Editing a nanobody against enhancer of rudimentary homolog

One tyrosine stood near the middle of the site we targeted on enhancer of rudimentary homolog, a small and highly conserved protein. It offered a binder two things at once: a broad aromatic side chain, and a stretch of backbone open to hydrogen bonding. Acidic, basic and greasy residues lay around it. The binder was a nanobody, and these were the two chains at the outset, each numbered sequentially from its first residue.

Target: MSHTILLVQPTKRPEGRTYADYESVNECMEGVCKMYEEHLKRMNPNSPSITYDISQLFDFVDDLADLSCLVYRADTQTYQPYNKDWIKEKIYVLLRRQAQQAGK

Starting nanobody: QVQLVESGGGSVQAGGSLRLSCAASGYTDSTYAIAWFRQAPGKGDERVAVIELEDGSTNYADSVKGRFTISQDNAKNTVYLQMNSLKPEDTALYYCASSVLVRYVLIPENWGQGTQVTVSS

Predicted starting complex, target first:
């Protein structure tokens, strides 16, 4: 379990910056998915249930002005920063693993 | 495992129509949807249409709404893309993919090789 801080800048305006914290990397990656899902709900208010391709999520992440996370390392007692590309890869790995478990 | 073979591509003048076919085999219990994607030169992939295999629900990219129709023939395990009112901007390699669903996310598992569509002005 690695405490993880997600840092989000939706546009170039710095006043829109926000953060969220999570108990683990996987919960943070799920948090990124949920952020996109809330975006889709705002765009599609008449549809309470939505589905999307992972490529749409990645396009959304790419369109953010910045997205990064800080992952706590117990061995150094420091936070390690990771960028958009790392986050996208971790999301893909998480979802592929969950898809394999659901197919069982 | 799922295998996908596209056909029906070709050249057509603007305003014309084409119908693409995606012949699928090896669906599993977890196979949820078939989607059509396109890749134009110098651009990333765009999902143009998706159909959910169980209930036939469809969704379209804004760029093709009203012009393209995705459909399925369950007896033939084939998904079609009817493309009408074609524009030069529709020129691309069109390919289909099968996906599984994890919560709300479609995760592609298998891809076809694609079929070229060229629309001349």

That tyrosine was the target's Tyr52. In the starting model, the nanobody's third loop, CDR3, lay along it. Tyr104 and Leu106 of the binder shared backbone hydrogen bonds with the target there, while Val105 and Ile107 faced the greasy patch around the target's Ile54 and Leu95. On the framework, Arg47 paired with the target's Asp53. All of these structures, and every verdict on binding below, came from computation; nothing was measured at the bench. Each design was compared with the best one so far, which I call the parent.

The first design carried the edit Val105Ser, in the middle of CDR3. It was predicted to be strongly deleterious, and the parent stayed as it was. Val105 had rested against the target's Tyr52, Ile54 and Leu95. The model could not place Ser105 reliably, so its new contacts are unknown. A likely reason is that a small polar side chain suited this greasy pocket poorly.

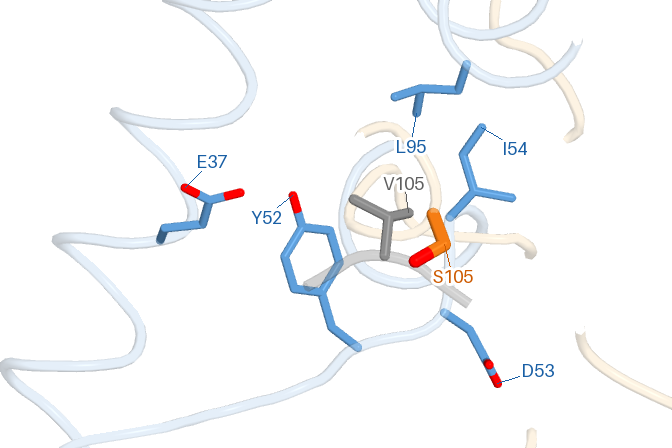
Close-up of Val105Ser laid onto the earlier design's pose, with the old side chain in gray, the new one in orange and the target's Glu37, Tyr52, Asp53, Ile54 and Leu95 in blue. These views use one predicted model apiece and draw its polar contacts as dashes; the text counts only contacts that most of the models share.

Next came Tyr32Asp, in CDR1. This edit was predicted to be beneficial, and it became the new parent. Tyr32 had made no lasting contact with the target, whereas Asp32 formed a salt bridge with the target's Lys104, the last residue of its chain. Ser30 and Val100 of the binder also came to rest on that lysine, and the backbone of Leu101 hydrogen-bonded to it. In exchange, Leu106 lost its contact with Asp53 and Ile107 its contact with Ile54. The simplest inference is that a negative charge suited a positively charged neighbor.

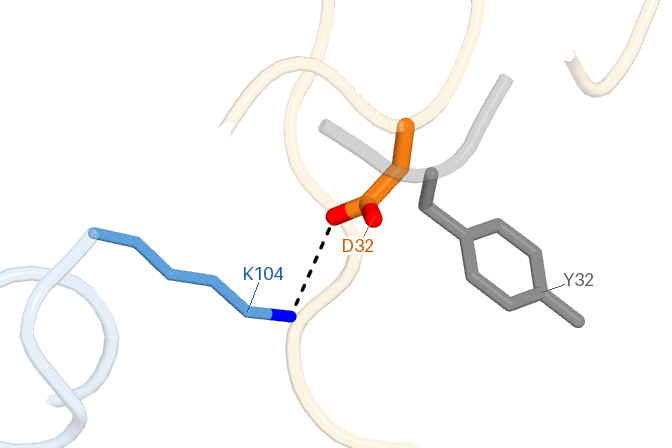
Close-up of Tyr32Asp beside the target's Lys104.

The following design paired Ser30Arg + Asp32Phe, both in CDR1. Computed binding went down, so the parent was kept. Ser30 had touched the target's Lys104; the side chain of Arg30 instead hydrogen-bonded to the backbone of Ala99 and lay against Gly103. Phe32 only grazed Thr51, and the salt bridge made by Asp32 was gone. So were the contacts of Val100 and Leu101 with Lys104, though Ile107 regained Ile54. Phenylalanine carries no charge to offer a lysine, which may have contributed, but the two edits were not separated.

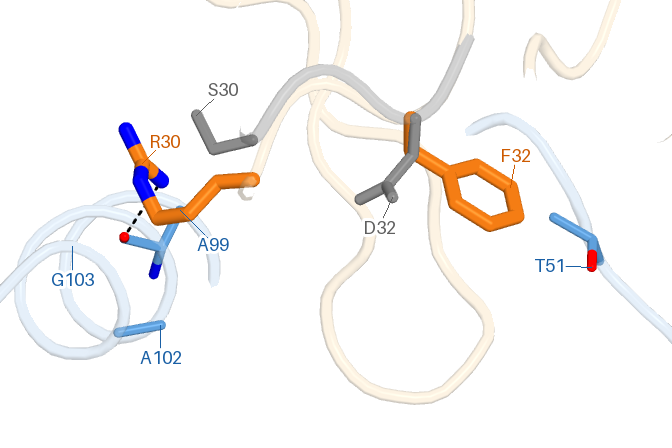
Close-up of Ser30Arg + Asp32Phe, with the old binder laid onto the new pose and the target's Thr51, Ala99, Ala102 and Gly103 drawn.

Then Glu52Asn + Leu106Trp changed one residue in CDR2 and one in CDR3. The pair was predicted to be deleterious, and the parent was retained. Glu52 had made only a glancing contact with the target's Thr51, and Asn52 made none that lasted. Trp106 kept the backbone hydrogen bonds with Tyr52 and Ile54, added a hydrogen bond to Thr51 and spread onto Tyr52. Arg47 regained its salt bridge with Asp53 and Leu101 reached Thr51, while Tyr104 let go of Ile50. On paper the interface had grown, so the contacts do not explain the loss.

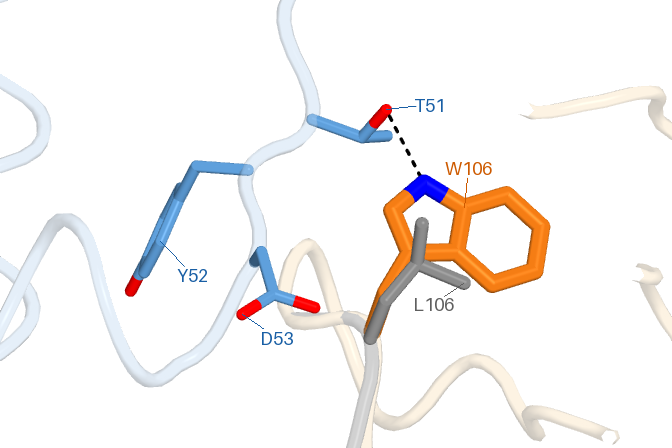
Close-up of Leu106Trp with the target's Thr51, Tyr52 and Asp53.

Leu101Val was a single, conservative edit in CDR3. Computed binding went down sharply, and the parent did not change. Before and after, the backbone of residue 101 hydrogen-bonded to the target's Lys104, and no other contact was seen to shift. The listed contacts therefore give no reason for so large a drop.

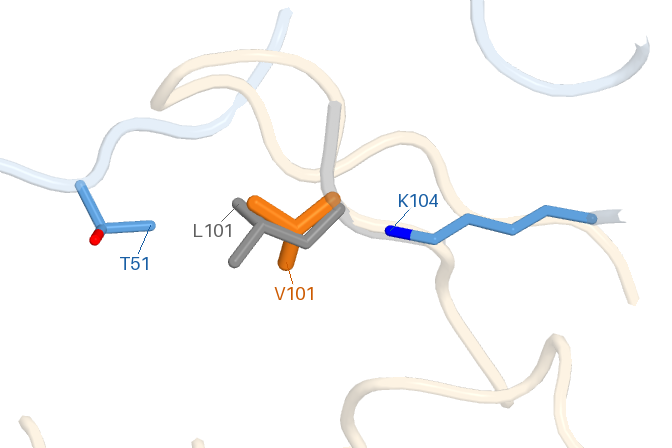
Close-up of Leu101Val with the target's Thr51 and Lys104.

The next design combined Leu101Phe + Arg103Met, again in CDR3. It was predicted to be strongly deleterious, leaving the parent in place. Leu101 had supplied its backbone hydrogen bond to the target's Lys104, and Arg103 had formed a salt bridge with Glu37. Neither replacement could be placed with confidence. Methionine cannot form a salt bridge, which may have hurt, but the share of each edit remains unknown.

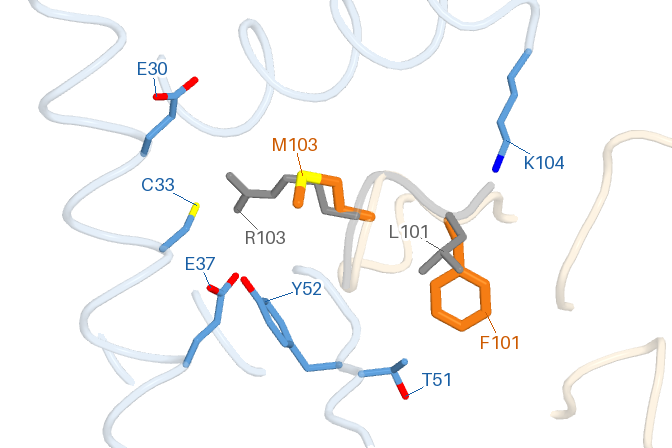
Close-up of Leu101Phe + Arg103Met with the target's Glu30, Cys33, Glu37, Thr51, Tyr52 and Lys104.

Val102Gly + Ile107Leu followed, at two greasy positions of CDR3. This too was predicted to be strongly deleterious, and the parent stood. Val102 had covered the target's Gln98 and Ala99, and Ile107 had touched Leu95. The model gave no trustworthy placement for either new residue. Glycine has no side chain with which to replace valine's contacts, a plausible part of the problem, though the edits were tested only together.

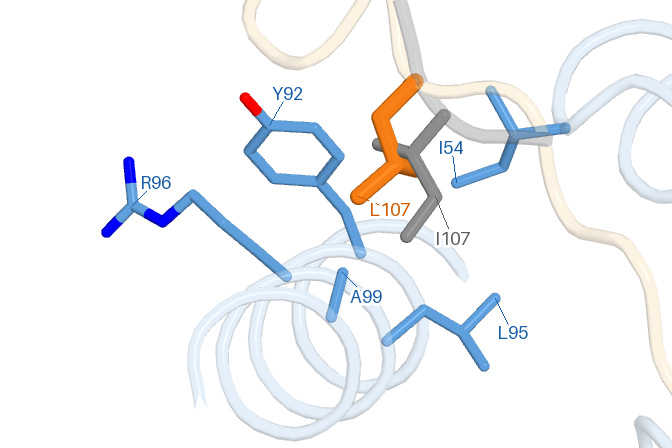
Close-up of Ile107Leu with the target's Ile54, Tyr92, Leu95, Arg96 and Ala99.

Tyr104Asn put a smaller, polar side chain at another CDR3 position. It was predicted to be neutral, so the parent was not replaced. Tyr104 had lain against the target's Glu37, Ile50 and Tyr52. Asn104 kept its contact with Tyr52 and the backbone hydrogen bond there, and its side chain hydrogen-bonded to the backbone of Ile50. The polar bond may have made up for the lost aromatic surface.

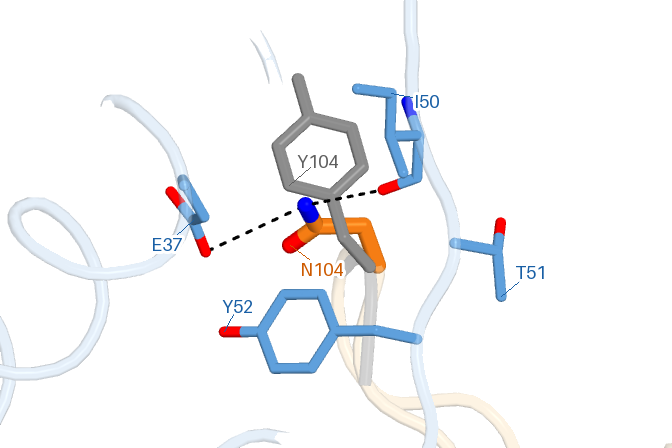
Close-up of Tyr104Asn with the target's Glu37, Ile50, Thr51 and Tyr52.

Asp32Asn + Leu106Trp joined a CDR1 edit to one in CDR3. Computed binding fell heavily, and the parent carried on. Asn32 lost the salt bridge with the target's Lys104 and found no lasting contact in its place. Ser30, Val100 and the backbone of Leu101 let go of that lysine as well. Trp106 hydrogen-bonded to Thr51, lay on Tyr52 and kept its backbone bonds, while Leu101 gained Thr51 and Ile107 gained Arg96. Asparagine is close to aspartate in size but uncharged, so the missing charge probably mattered, although tryptophan came along with it.

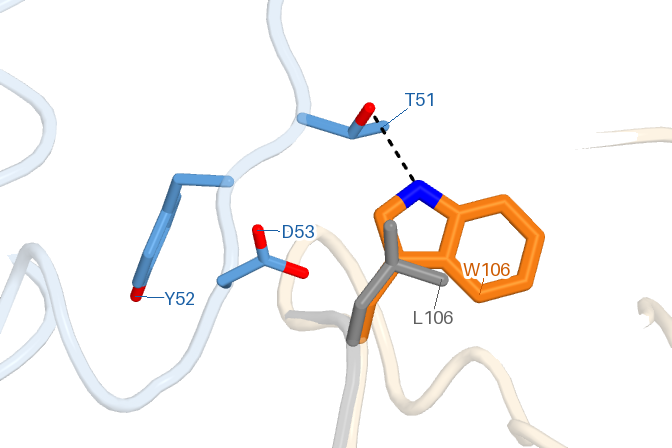
Close-up of Leu106Trp with the target's Thr51, Tyr52 and Asp53.

Leu101Trp + Glu109Asp changed two more CDR3 residues. The pair was predicted to be beneficial and became the new parent. Trp101 kept the backbone hydrogen bond to the target's Lys104 and also lay across Thr51, which Leu101 had not touched. Asp109 stayed against Arg96, but without the salt bridge Glu109 had made. Elsewhere, Arg47 paired with Asp53 and Ile107 reached Ile54 and Arg96, while Tyr104 lost Ile50 and Leu106 lost Thr51. Tryptophan's larger surface may have helped, but the test did not separate the two edits.

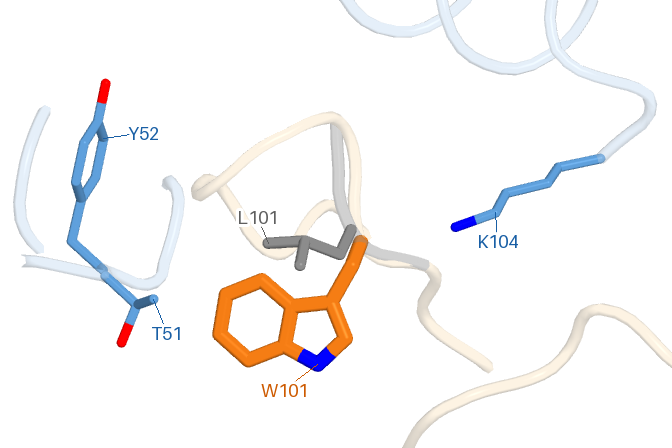
Close-up of Leu101Trp with the target's Thr51, Tyr52 and Lys104.

Leu106Trp was then made by itself. It was predicted to be strongly deleterious, and the parent was kept. Leu106 had shared backbone hydrogen bonds with the target's Tyr52 and Ile54; Trp106 had no reliable placement in the model. With no other edit present, the drop belonged to tryptophan at this position, perhaps because of its bulk.

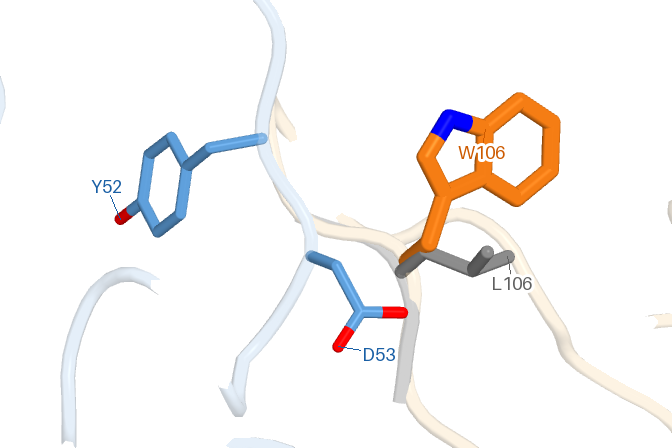
Close-up of Leu106Trp with the target's Tyr52 and Asp53.

Pro108Ala + Asp109Tyr came next, near the end of CDR3. Computed binding went down, and the parent remained. Pro108 had both touched the target's Tyr92 and hydrogen-bonded to it through its backbone; Ala108 kept only the hydrogen bond. Tyr109 still lay on Arg96, as Asp109 had. Alanine's smaller surface and the loss of a negative charge beside an arginine are both possible reasons, and the design could not tell them apart.

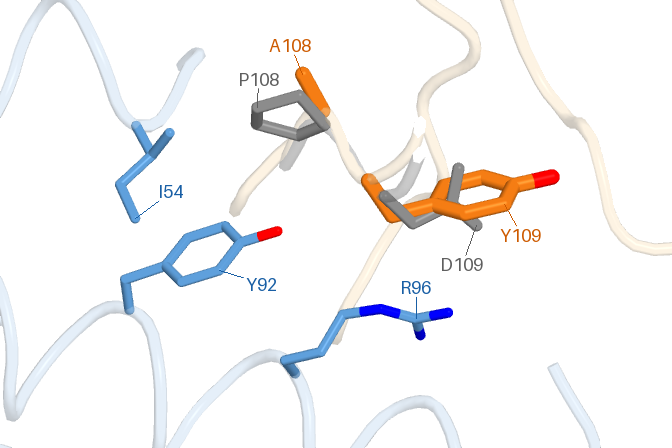
Close-up of Pro108Ala + Asp109Tyr with the target's Ile54, Tyr92 and Arg96.

In Trp101Lys + Ile107Leu, an aromatic residue gave way to a charged one and isoleucine to its isomer. The result was predicted to be neutral, and the parent held its place. Lys101 still lay on the target's Thr51, added a hydrogen bond to it and kept the backbone bond to Lys104. Leu107 touched the same Ile54, Leu95 and Arg96 as before. Glu52 gained Thr51, Arg103 a salt bridge with Glu37, and Tyr104 Ile50; Pro108 lost its backbone bond to Tyr92, and Asp109 its contact with Arg96. Gains and losses may simply have offset each other.

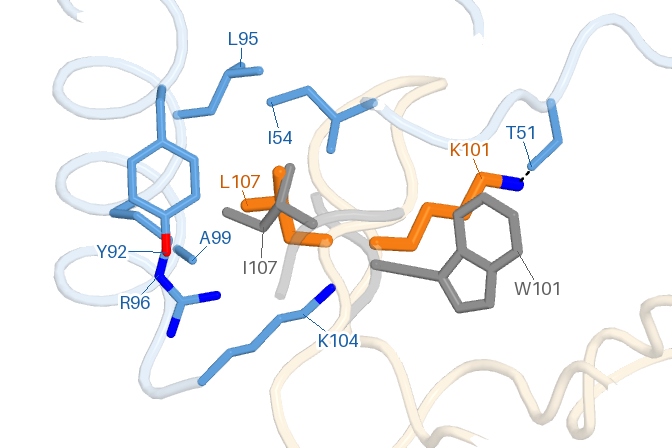
Close-up of Trp101Lys + Ile107Leu with the target's Thr51, Ile54, Tyr92, Leu95, Arg96, Ala99 and Lys104.

Ser99Tyr + Tyr104Gly added an aromatic ring at one CDR3 position and removed one at another. Together they were predicted to be beneficial, and this design became the parent. Ser99 had made no lasting contact, and Tyr99 merely skimmed the target's Asp53. Gly104 gave up the contact with Glu37 but kept the backbone hydrogen bond with Tyr52, which needs no side chain. Ile107 gained Tyr92, and Asp109 lost Arg96. These modest shifts do not clearly account for the improvement, nor do they show which edit brought it.

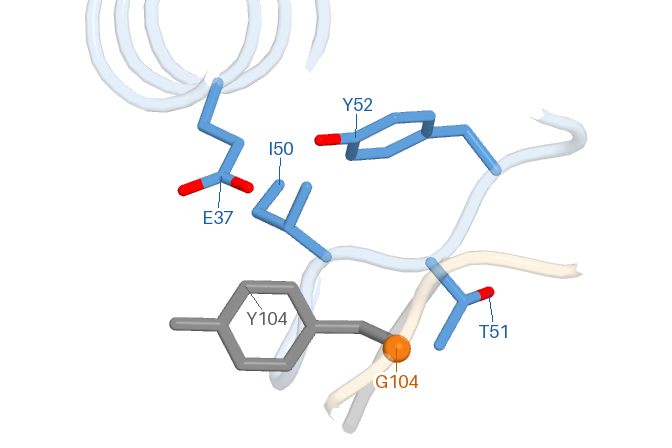
Close-up of Tyr104Gly with the target's Glu37, Ile50, Thr51 and Tyr52.

Val100Ile + Gly104Lys was built on that parent. It was predicted to be neutral, and the parent stayed. Val100 had rested on the target's Lys104; Ile100 only brushed that lysine and Ala99. The binder's own new lysine at 104 formed a salt bridge with Glu37, lay against Thr51 and Tyr52, and kept the backbone bond. Those added contacts brought no predicted gain, perhaps because the looser fit at position 100 offset them.

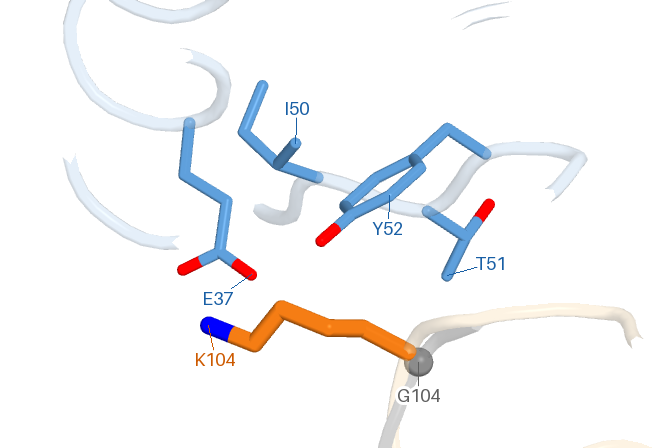
Close-up of Gly104Lys with the target's Glu37, Ile50, Thr51 and Tyr52.

Val105Leu + Ile107Leu swapped two greasy side chains for others. Computed binding dropped steeply, so the parent was untouched. Leu105 still met the target's Tyr52, Ile54 and Leu95, and Leu107 still met Ile54, Tyr92, Leu95 and Arg96. Pro108 gained Ile54, and Val102 lost Gln98. Contacts this similar do not explain so large a loss.

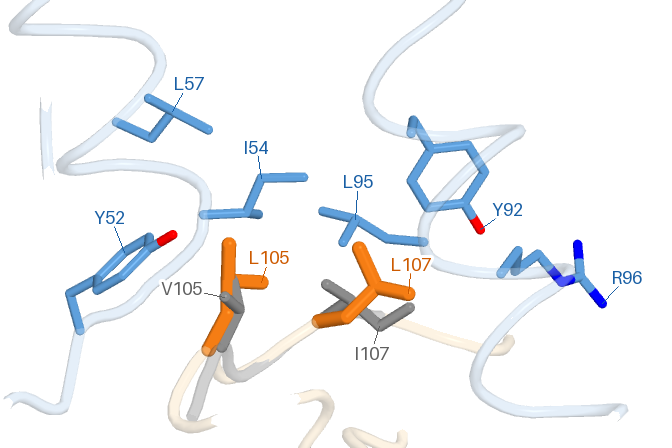
Close-up of Val105Leu + Ile107Leu with the target's Tyr52, Ile54, Leu57, Tyr92, Leu95 and Arg96.

Arg103Lys + Gly104Arg altered two neighbors in CDR3. The pair was predicted to be neutral, and the parent was kept. Arg103 had just grazed the target's Glu30 and Gln98, and Lys103 grazed Gln98 alone. Arg104 lay against Glu37, Thr51 and Tyr52 and preserved the backbone bond. Swapping one positive charge for another at 103 probably changed little.

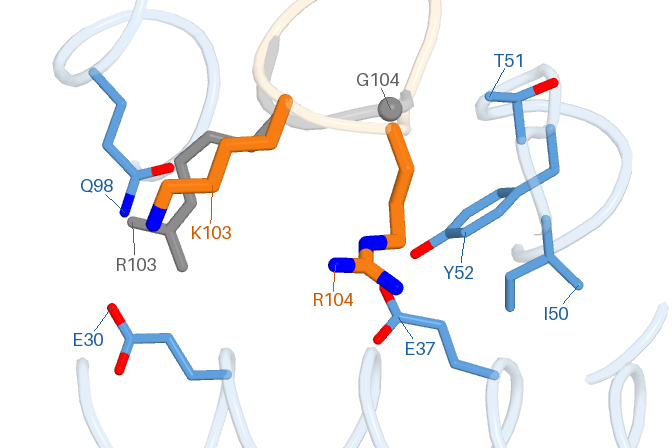
Close-up of Arg103Lys + Gly104Arg with the target's Glu30, Glu37, Ile50, Thr51, Tyr52 and Gln98.

Trp101Gln tested position 101 alone. It was predicted to be deleterious, and the parent was not replaced. Gln101 kept the backbone hydrogen bond to the target's Lys104 but lost Trp101's contact with Thr51, while Arg103 shifted onto Leu95. The smaller, non-aromatic side chain probably covered too little of the target.

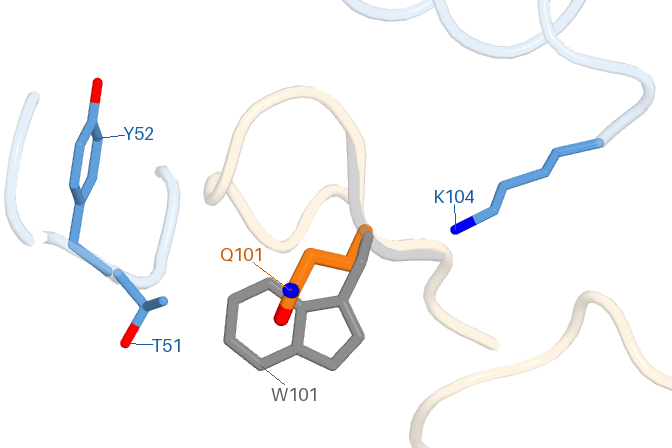
Close-up of Trp101Gln with the target's Thr51, Tyr52 and Lys104.

The best design overall was therefore the one that introduced Ser99Tyr + Tyr104Gly, on top of Tyr32Asp and Leu101Trp + Glu109Asp. Its predicted binding was far better than the starting nanobody's, and its modelled interface was confident. In that final model, Asp109 formed a salt bridge with the target's Arg96.

Final nanobody: QVQLVESGGGSVQAGGSLRLSCAASGYTDSTDAIAWFRQAPGKGDERVAVIELEDGSTNYADSVKGRFTISQDNAKNTVYLQMNSLKPEDTALYYCASYVWVRGVLIPDNWGQGTQVTVSS

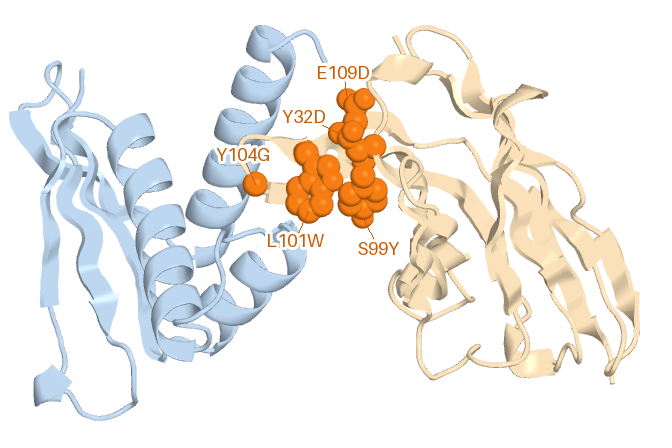
The whole final complex, with the target in pale blue, the binder in pale orange and the side chains that differ from the start as orange spheres.

What, then, did this target want from a binder? The predictions favored a negative charge at position 32, facing the target's Lys104: aspartate helped on its own, and both designs that removed it did worse, though each carried a second edit. At 101 they favored a side chain that reached Thr51. Tryptophan did so and glutamine did not; lysine also reached it and came out neutral alongside Ile107Leu. Valine was poor there for reasons the contacts left open.

The greasy center lay at 105, against Tyr52, Ile54 and Leu95. Valine was the best residue tried: serine was clearly disfavored, and leucine fell in a design that also changed 107. At 107, isoleucine served well, and leucine's effect was never isolated. Val102 and Pro108 also covered the target, and the designs that trimmed them lost ground, each with a partner edit. Leucine was favored at 106, where tryptophan failed alone and in both combinations.

Position 104 was forgiving. Its backbone bond to Tyr52 persisted with every residue tried, so glycine was enough, and added charge brought no predicted gain. At 109, an acid facing Arg96 looked sensible but was never tested alone. The things to avoid were a polar residue at 105, tryptophan at 106 and an uncharged residue at 32. It was also unwise to count contacts and expect better binding, because several designs gained contacts and were still predicted to be no better, or worse.